The target in these notes is a Roadblock/LAMTOR2 domain-containing protein from Nitrososphaerota, a phylum of archaea, and the chain shown may be one domain of a longer protein. Roadblock domains are small folds that mix helices with a β-sheet. Every structure and every binding effect described here was computed; nothing was measured in a laboratory.

Target sequence: MIMDYDQICKNVLGIDPKVRFAGICDETGETKYGGMREGLTSLLSPQESQKSNLQAVGRWGLRKSLTSKTGRGIYAMTQYEKLTRITIPLDDDHLLVVTTEVDADHRNIINNTLKLIQQ

The binder was a minibinder of 69 residues, built mainly from two helices, and it started from this sequence.

Starting binder: QPKKGLSKFERRILKNFSKYAKNKGANIDAKNVKNLKEFEQFIMKFFKFLDKDDDDKKDKKKKKKKKKD

This is the structural model for those sequences.
């Protein structure tokens, strides 16, 4: 059964109150599903967010070229001073983007997110 | 992989990244990208373009006073 991307985003936000954003983009860098937790303001403008997503998509494109050597990439995490950004490939065309508070339980969030995607 | 060159995902990236750059006044050629090495070179050019993209953030602040960026 094909996963419901809107539901995935909702469920990821529900993992932990320190999850700020759960959205899914494609190669356009636009967030097609999900988004910011209600009541929060993004640190990035929409244009800055799209640019960040394009960078993530491009990097995942490069990682896929290494699959025969490293195996399939599972997630990437970038720790900034003001937030944490996690990206997880969902299928051939979609990337899940999750941002959290810097002091979130990132390991738990990643593990539970991966479980949700496998359902 | 020696076989076909580029996956469907890689081809979508080429198309959309080239379009994104063109909309911002840059022409990064995607049409002659046929293999993984050329794909990697394209991505690196695109990242360099993103680092130098004045349209998004410098239009407001930078153009007035600063060095290039």
């Amino acid at each position: 059964m094909i996963m419901d991307y809107d539901q995935i985003c909702k469920n990821v936000l529900g993992i932990d109150p320190k999850v700020r954003f759960a959205g899914i983009c494609d190669e356009t860098g636009e967030t097609k599903y999900g988004g910011m937790r209600e009541g929060l303001t993004s640190l990035l403008s929409p244009q800055e967010s799209q640019k960040s997503n394009l960078q993530a998509v491009g990097r995942w494109g490069l990682r896929k070229s290494l699959t025969s050597k490293t195996g399939r990439g599972i997630y990437a995490m970038t720790q900034y001073e003001k937030l944490t950004r996690i990206t997880i490939p969902l299928d051939d065309d979609h990337l899940l983007v999750v941002t959290t508070e810097v002091d979130a339980d990132h390991r738990n969030i990643i593990n539970n997110t991966l479980k949700l995607i496998q359902q | 992989q020696p076989k076909k060159g580029l996956s469907k995902f890689e081809r979508r990236i080429l198309k959309n990244f080239s379009k994104y750059a063109k909309n911002k006044g840059a022409n990064i050629d995607a049409k002659n990208v046929k293999n993984l090495k050329e794909f990697e070179q394209f991505i690196m050019k695109f990242f360099k373009f993103l680092d130098k993209d004045d349209d998004d953030k410098k239009d407001k602040k930078k153009k007035k006073k600063k060095k290039k960026d």

The site on the target combined a helical surface with two loop patches. The helical part supplied Q50, K51, L54, Q55, V57, G58, R59, W60, G61, L62, K64 and S65. The loops supplied E27 and T28 on one side and D92 and D93 on the other. So the site had a nonpolar strip around L54, V57, G58 and L62, with acidic residues at one edge and basic ones at K51, R59 and K64.

The starting binder met the nonpolar strip with its own F9, I13, F17 and Y20 from helix 1, and F39, I43, F46 and F47 from helix 2. Binder R12 faced the acidic loops, forming a salt bridge with the target's D93. Variants were made one after another, each from the best design so far, which we call the incumbent. Try to guess each outcome from the changes before reading on.

The first variant carried Q1->N, in the loop before helix 1, and Y20->M, on helix 1. Together they were expected to hurt binding badly, so the starting design remained the incumbent. Q1 had no steady contact with the target, while the ring of Y20 had rested against the target's L54. The model could not place this variant reliably, so there were no new contacts to compare. A plausible inference is that losing the aromatic ring at position 20 mattered more than the change at the chain's end, but the pair was never separated.

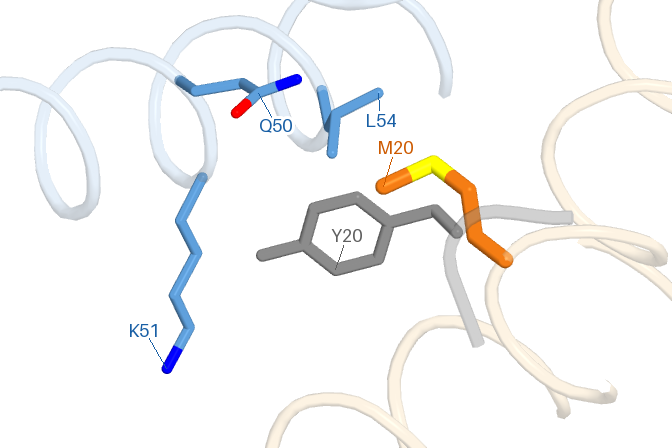
Close-up of Y20->M, with the old side chain in gray, the new one in orange and the target's Q50, K51 and L54 in blue. These views use one predicted model apiece and draw its polar contacts as dashes; the discussion ignores those that don't recur across predictions.

The next variant combined E10->Q on helix 1 with L36->Q on helix 2. Predicted affinity was higher, and both changes were carried into the new incumbent. E10 had sat only at the margin of the target's G61. As Q10, it hydrogen-bonded to the backbone of G61 and to S65, and lay against K64. L36 had rested on the target's S65, and Q36 kept that contact while adding a hydrogen bond to it. Elsewhere, binder F9 gained contact with W60 and G61. The likely reason is polarity: uncharged glutamines can hydrogen-bond to this polar end of the site, which a leucine side chain cannot do. The two changes came together, so neither can claim the gain.

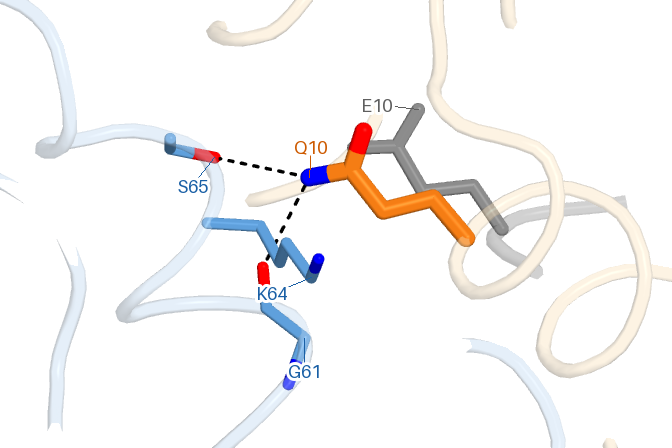
Close-up of E10->Q with the target's G61, K64 and S65.

Next came Y20->F on helix 1 and F39->N on helix 2. The predicted effect was strongly negative, and the incumbent stood. F20 kept the contact with the target's L54 that Y20 had made. At position 39, the phenylalanine had covered the target's G61 and L62, whereas the small, polar asparagine only grazed them. Hydrogen bonds from Q10 and Q36 to S65 disappeared as well. The contacts point toward lost nonpolar cover at position 39 as the larger problem, though the loss of the hydroxyl at position 20 was not tested alone.

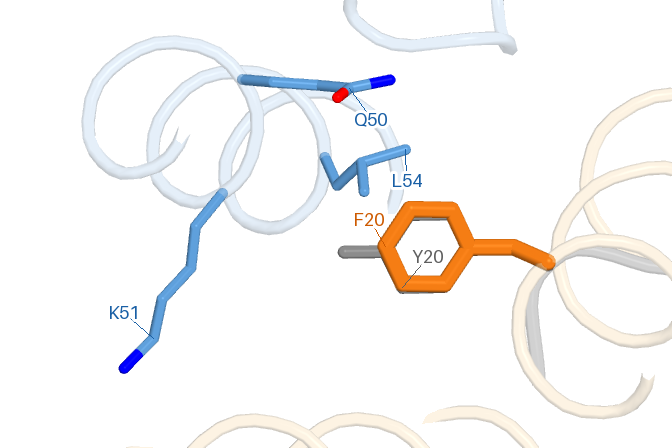
Close-up of Y20->F with the target's Q50, K51 and L54.

Another variant paired N16->R on helix 1 with I43->H on helix 2. Predicted affinity was far lower, and neither change was kept. N16 had lain against the target's E27 and T28, with its side chain hydrogen-bonded to the backbone of E27. I43 had filled a nonpolar spot between G58 and L62. No reliable placement came back for the variant, so its contacts cannot be read. Arginine beside E27 looks sensible on charge alone, so one may suspect the polar histidine in the nonpolar spot, but that remains a guess.

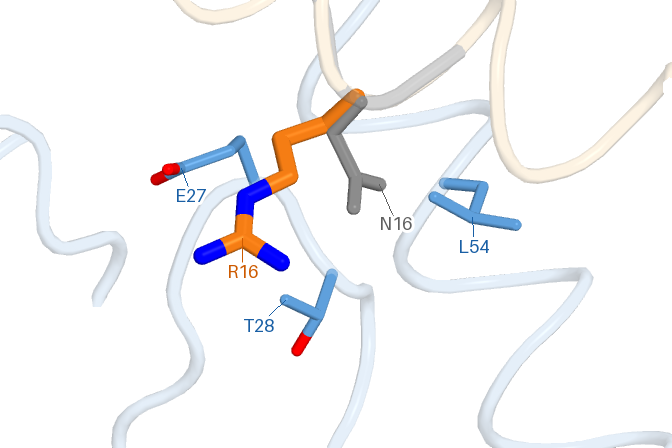
Close-up of N16->R with the target's E27, T28 and L54.

K66->L and K67->L were then tried together, near the end of helix 2. They were expected to make essentially no difference, so the incumbent was unchanged. Neither lysine had a steady contact with the target, and neither leucine gained one. A side chain that does not reach the target has little direct means of changing the interface.

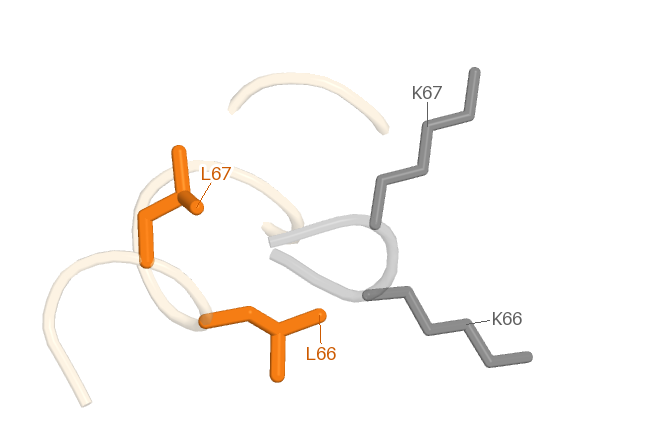
Close-up of K66->L and K67->L, with the old binder laid onto the new pose and no target residue close enough to be drawn.

The following variant joined R12->F on helix 1 to F47->Y on helix 2. It was expected to hurt binding badly, and the incumbent was retained. R12 had formed salt bridges with the target's E27 and D93; F12 still touched both but could not pair with their charges. Y47 gained hydrogen bonds to the backbone of Q55 and R59 and stayed against Q55 and G58. The lost charge pairing at position 12 is a reasonable suspect, since position 47 kept much of its contact, but the pair does not settle it. The new hydrogen bonds did not rescue the variant.

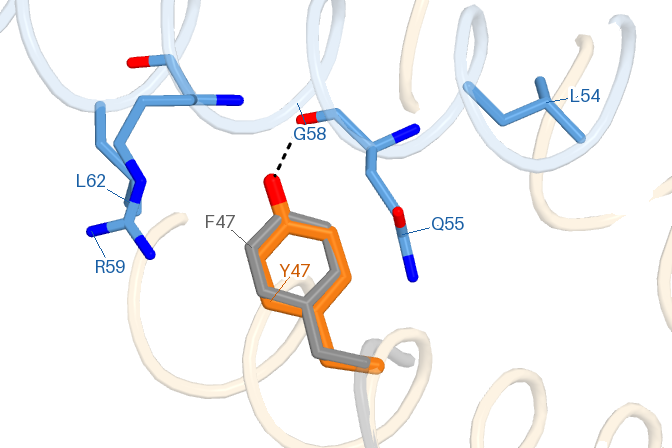
Close-up of F47->Y with the target's L54, Q55, G58, R59 and L62.

S7->D, in the loop leading into helix 1, was combined with K68->F near the end of helix 2. Predicted affinity was about the same, and neither change was adopted. S7 had only skimmed the target's K64. D7 formed a salt bridge with K64, but it also came close to D92, which carries the same negative charge. Attraction and repulsion may have roughly cancelled. Position 68 had no steady contact before or after.

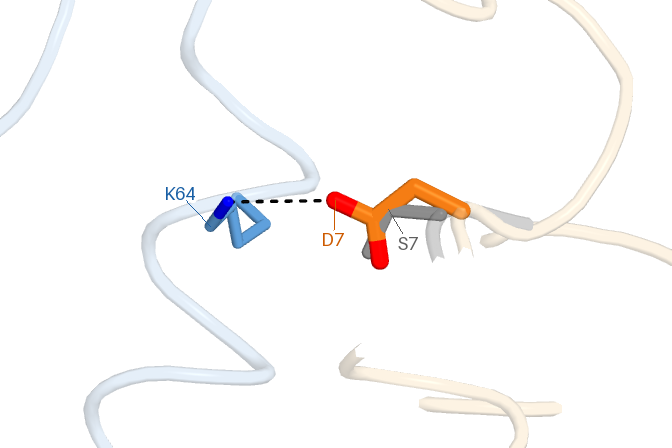
Close-up of S7->D with the target's K64.

K8->D and N16->A, both on helix 1, made up the next variant. It was expected to help, by a plain margin, and both changes joined the incumbent. K8 had come only loosely near the target's D92 and D93, and D8 made no steady contact. A16 still lay against E27, but it gave up the asparagine's hydrogen bond to the E27 backbone and its contact with T28. Counted as contacts, this looks like a loss, so the contacts do not explain the gain. Nor can it be assigned to one change. The result does suggest that the hydrogen bond at position 16 was not essential.

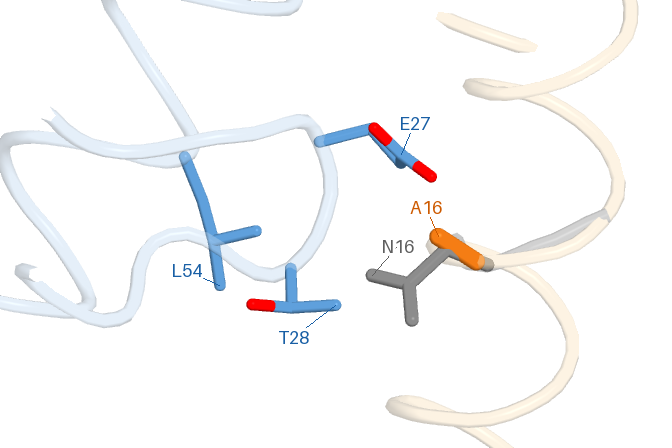
Close-up of N16->A with the target's E27, T28 and L54.

With a new incumbent in hand, S7->D and K68->F were tried again. Once more the predicted effect was close to nil, and the incumbent stayed as it was. D7 again formed a salt bridge with the target's K64, this time lying against it, and no close approach to D92 appeared. F68 still reached nothing on the target. The absence of the nearby like charge brought no visible benefit, which weakens the idea of cancellation offered earlier. An exposed salt bridge may simply be worth little here.

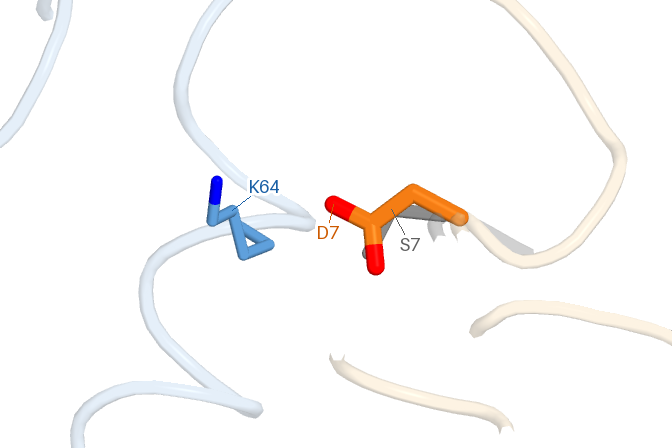
Close-up of S7->D, made on the newer incumbent, with the target's K64.

I13->M and F17->Y, both on helix 1, were introduced together. Predicted affinity was much lower, and the incumbent held. M13 kept contact with the target's V57 and reached G58 and G61 too. Y17 gained hydrogen bonds to the backbone of L54 and G58 but lost contact with V57. Nearby, F9 moved off W60 and G61, and Q10 off K64. One inference is that the added hydroxyl was poorly suited to this nonpolar strip and that the neighbors shifted as a result. Either change could have contributed.

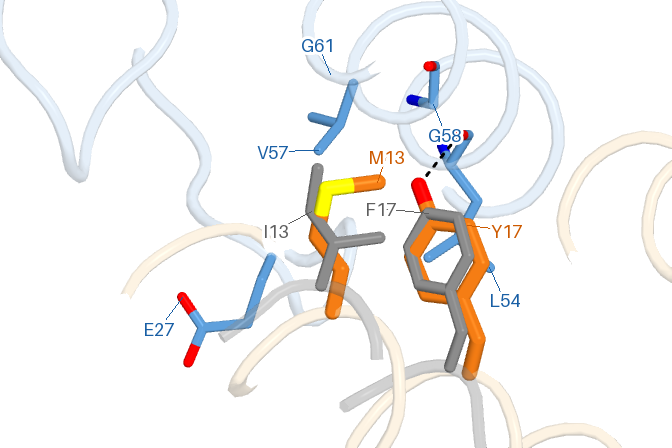
Close-up of F17->Y and I13->M with the target's E27, L54, V57, G58 and G61.

The next pair was F9->Q on helix 1 and K67->L near the end of helix 2. The variant was predicted to bind about as well as the incumbent, which was kept. F9 had touched the target's V57, W60, G61, K64 and D92; Q9 kept only D92. L50 gained contact with L54, while the salt bridge between binder D54 and the target's K51 was lost. K67 made no steady contact in either form. For so many lost contacts, the predicted cost was surprisingly small, perhaps because a polar glutamine suits the polar rim near D92.

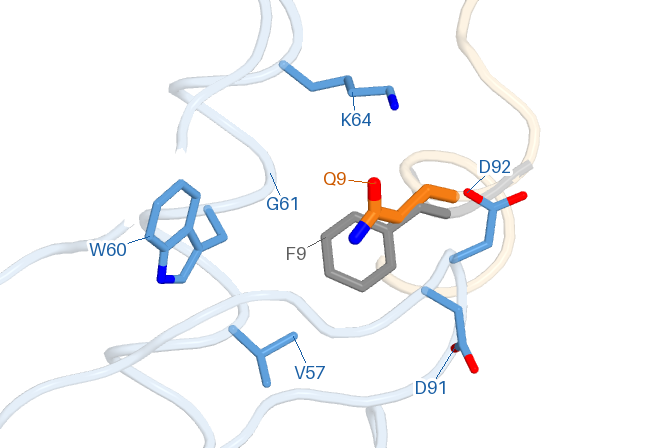
Close-up of F9->Q with the target's V57, W60, G61, K64, D91 and D92.

F9->Q returned, now beside D54->S on helix 2. Again there was no clear change in predicted affinity, and the incumbent remained. Q9 touched K64 and D92. S54, lacking a charge, could not maintain the salt bridge with the target's K51 and made no steady contact. The simplest inference is that this charge pair added little to the prediction.

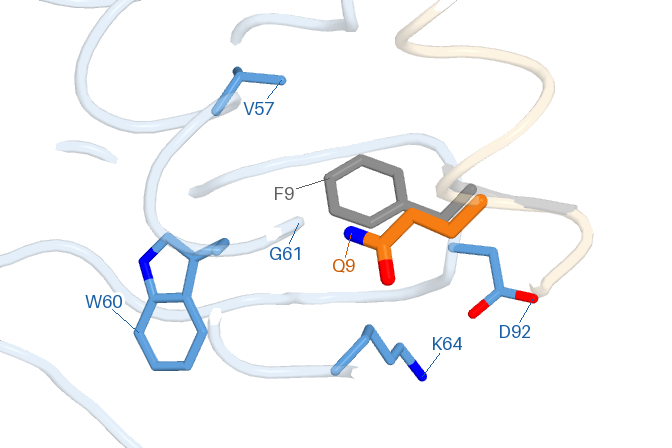
Close-up of F9->Q, made alongside D54->S, with the target's V57, W60, G61, K64 and D92.

A different change at the same position, F9->L, was joined to L50->Y on helix 2. This variant was expected to hurt binding severely, and the incumbent was untouched. L50 had rested against the target's K51. The model found no reliable placement, leaving no new contacts to interpret. Since position 9 had tolerated glutamine, the bulkier, more polar tyrosine at position 50 deserves suspicion, but leucine at position 9 was never tested without it.

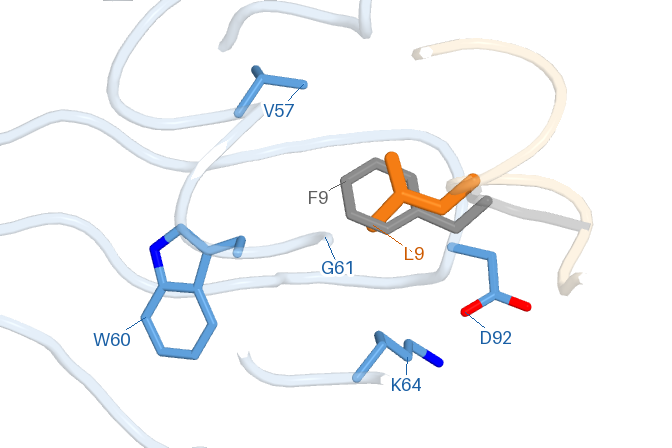
Close-up of F9->L with the target's V57, W60, G61, K64 and D92.

S7->N in the loop and F39->R on helix 2 came next. The predicted effect was strongly negative, so the incumbent stood. N7 lost the slight contact S7 had with the target's K64. R39 formed hydrogen bonds to the backbone of G61 and to S65, but no longer covered G61 and L62. F9 also lost V57, W60 and G61. As with asparagine at position 39, a polar side chain replaced nonpolar cover over L62, and this probably outweighed the new hydrogen bonds.

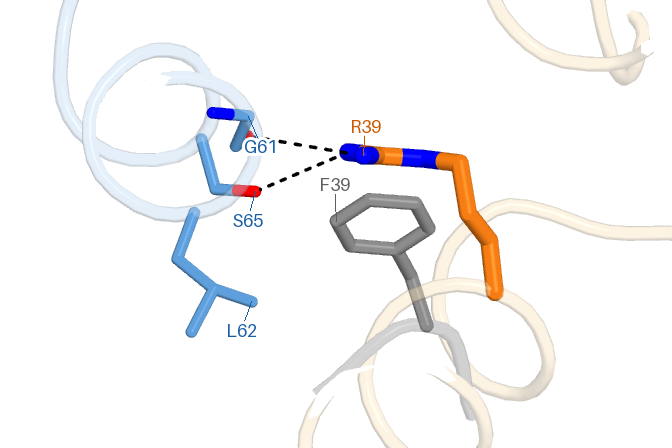
Close-up of F39->R with the target's G61, L62 and S65.

F9->Q was then paired with D54->P on helix 2. Predicted affinity barely moved, and the incumbent was kept. Q9 touched only D92, and P54 lost the salt bridge with the target's K51. Proline often disturbs helices, yet no penalty appeared here. This fits the earlier inference that neither the ring at position 9 nor the charge at position 54 was essential.

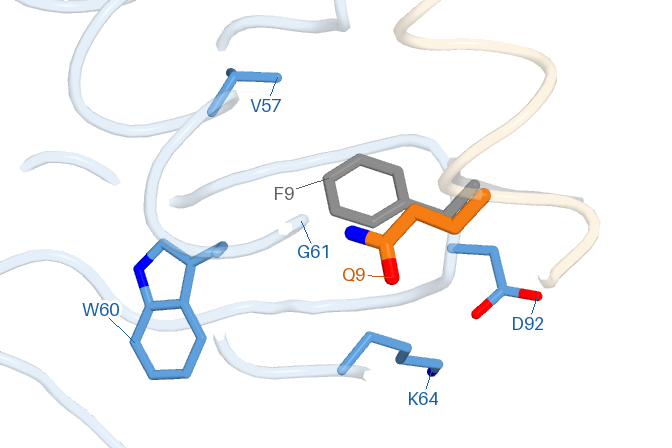
Close-up of F9->Q, made alongside D54->P, with the target's V57, W60, G61, K64 and D92.

F17->R on helix 1 was also combined with D54->P. Predicted affinity was far lower, and the incumbent did not change. F17 had lain across the target's L54, V57 and G58. R17 hydrogen-bonded to the backbone of E27 and L54 but kept only L54 as a packing partner. Because D54->P had made no clear difference beside F9->Q, suspicion falls on position 17, where a charged side chain replaced an aromatic one in a nonpolar strip.

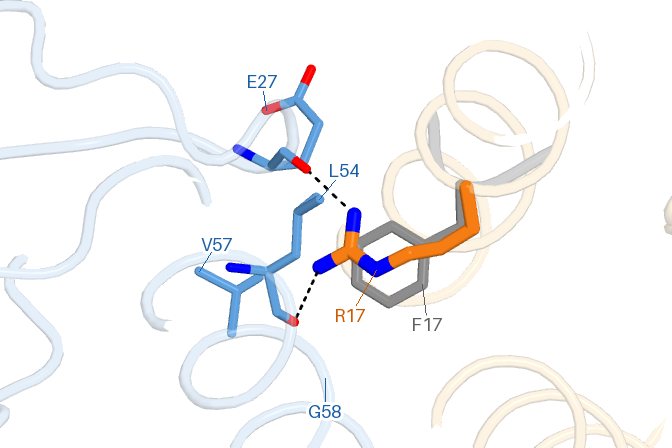
Close-up of F17->R with the target's E27, L54, V57 and G58.

The overall best design was therefore the incumbent carrying K8->D, E10->Q, N16->A and L36->Q, with a predicted affinity far higher than the starting binder's.

Best binder: QPKKGLSDFQRRILKAFSKYAKNKGANIDAKNVKNQKEFEQFIMKFFKFLDKDDDDKKDKKKKKKKKKD

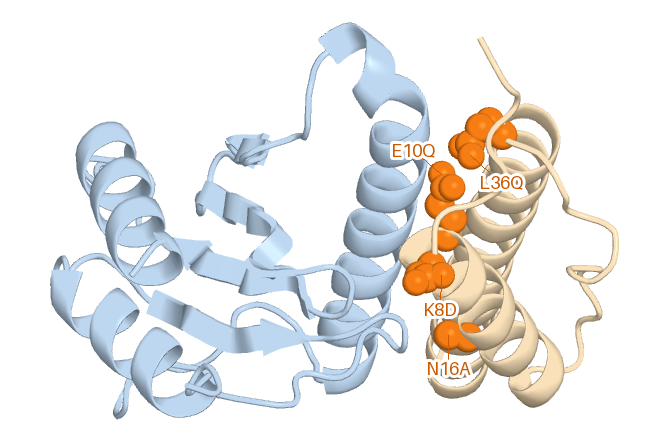
The whole final complex, with the target in pale blue, the binder in pale orange and the side chains that differ from the start as orange spheres.

What does this target want from a binder? The predictions favor a nonpolar, largely aromatic face against L54, V57, G58, G61 and L62. Binder positions 17 and 39 carry the clearest lessons: phenylalanine was favored at both, and two different polar replacements at each came with large predicted losses, even where they formed new hydrogen bonds. Positions 13, 43 and 47 are best kept as isoleucine, isoleucine and phenylalanine, though each was changed only once and in company. An aromatic at position 20 and leucine at position 50 are cautious choices for the same reason.

Around the strip, the predictions favor arginine at position 12, facing the acidic E27, D92 and D93, and glutamines at positions 10 and 36, near G61, K64 and S65. Alanine served well at position 16, in a pair whose gain remains unexplained. Position 9 accepted phenylalanine or glutamine, position 54 did not depend on its salt bridge in the pairs tried, and positions 66 to 68 made little difference. The main thing to avoid is trading nonpolar cover over the central strip for polar or charged groups: in these predictions, a new hydrogen bond there did not make up for it.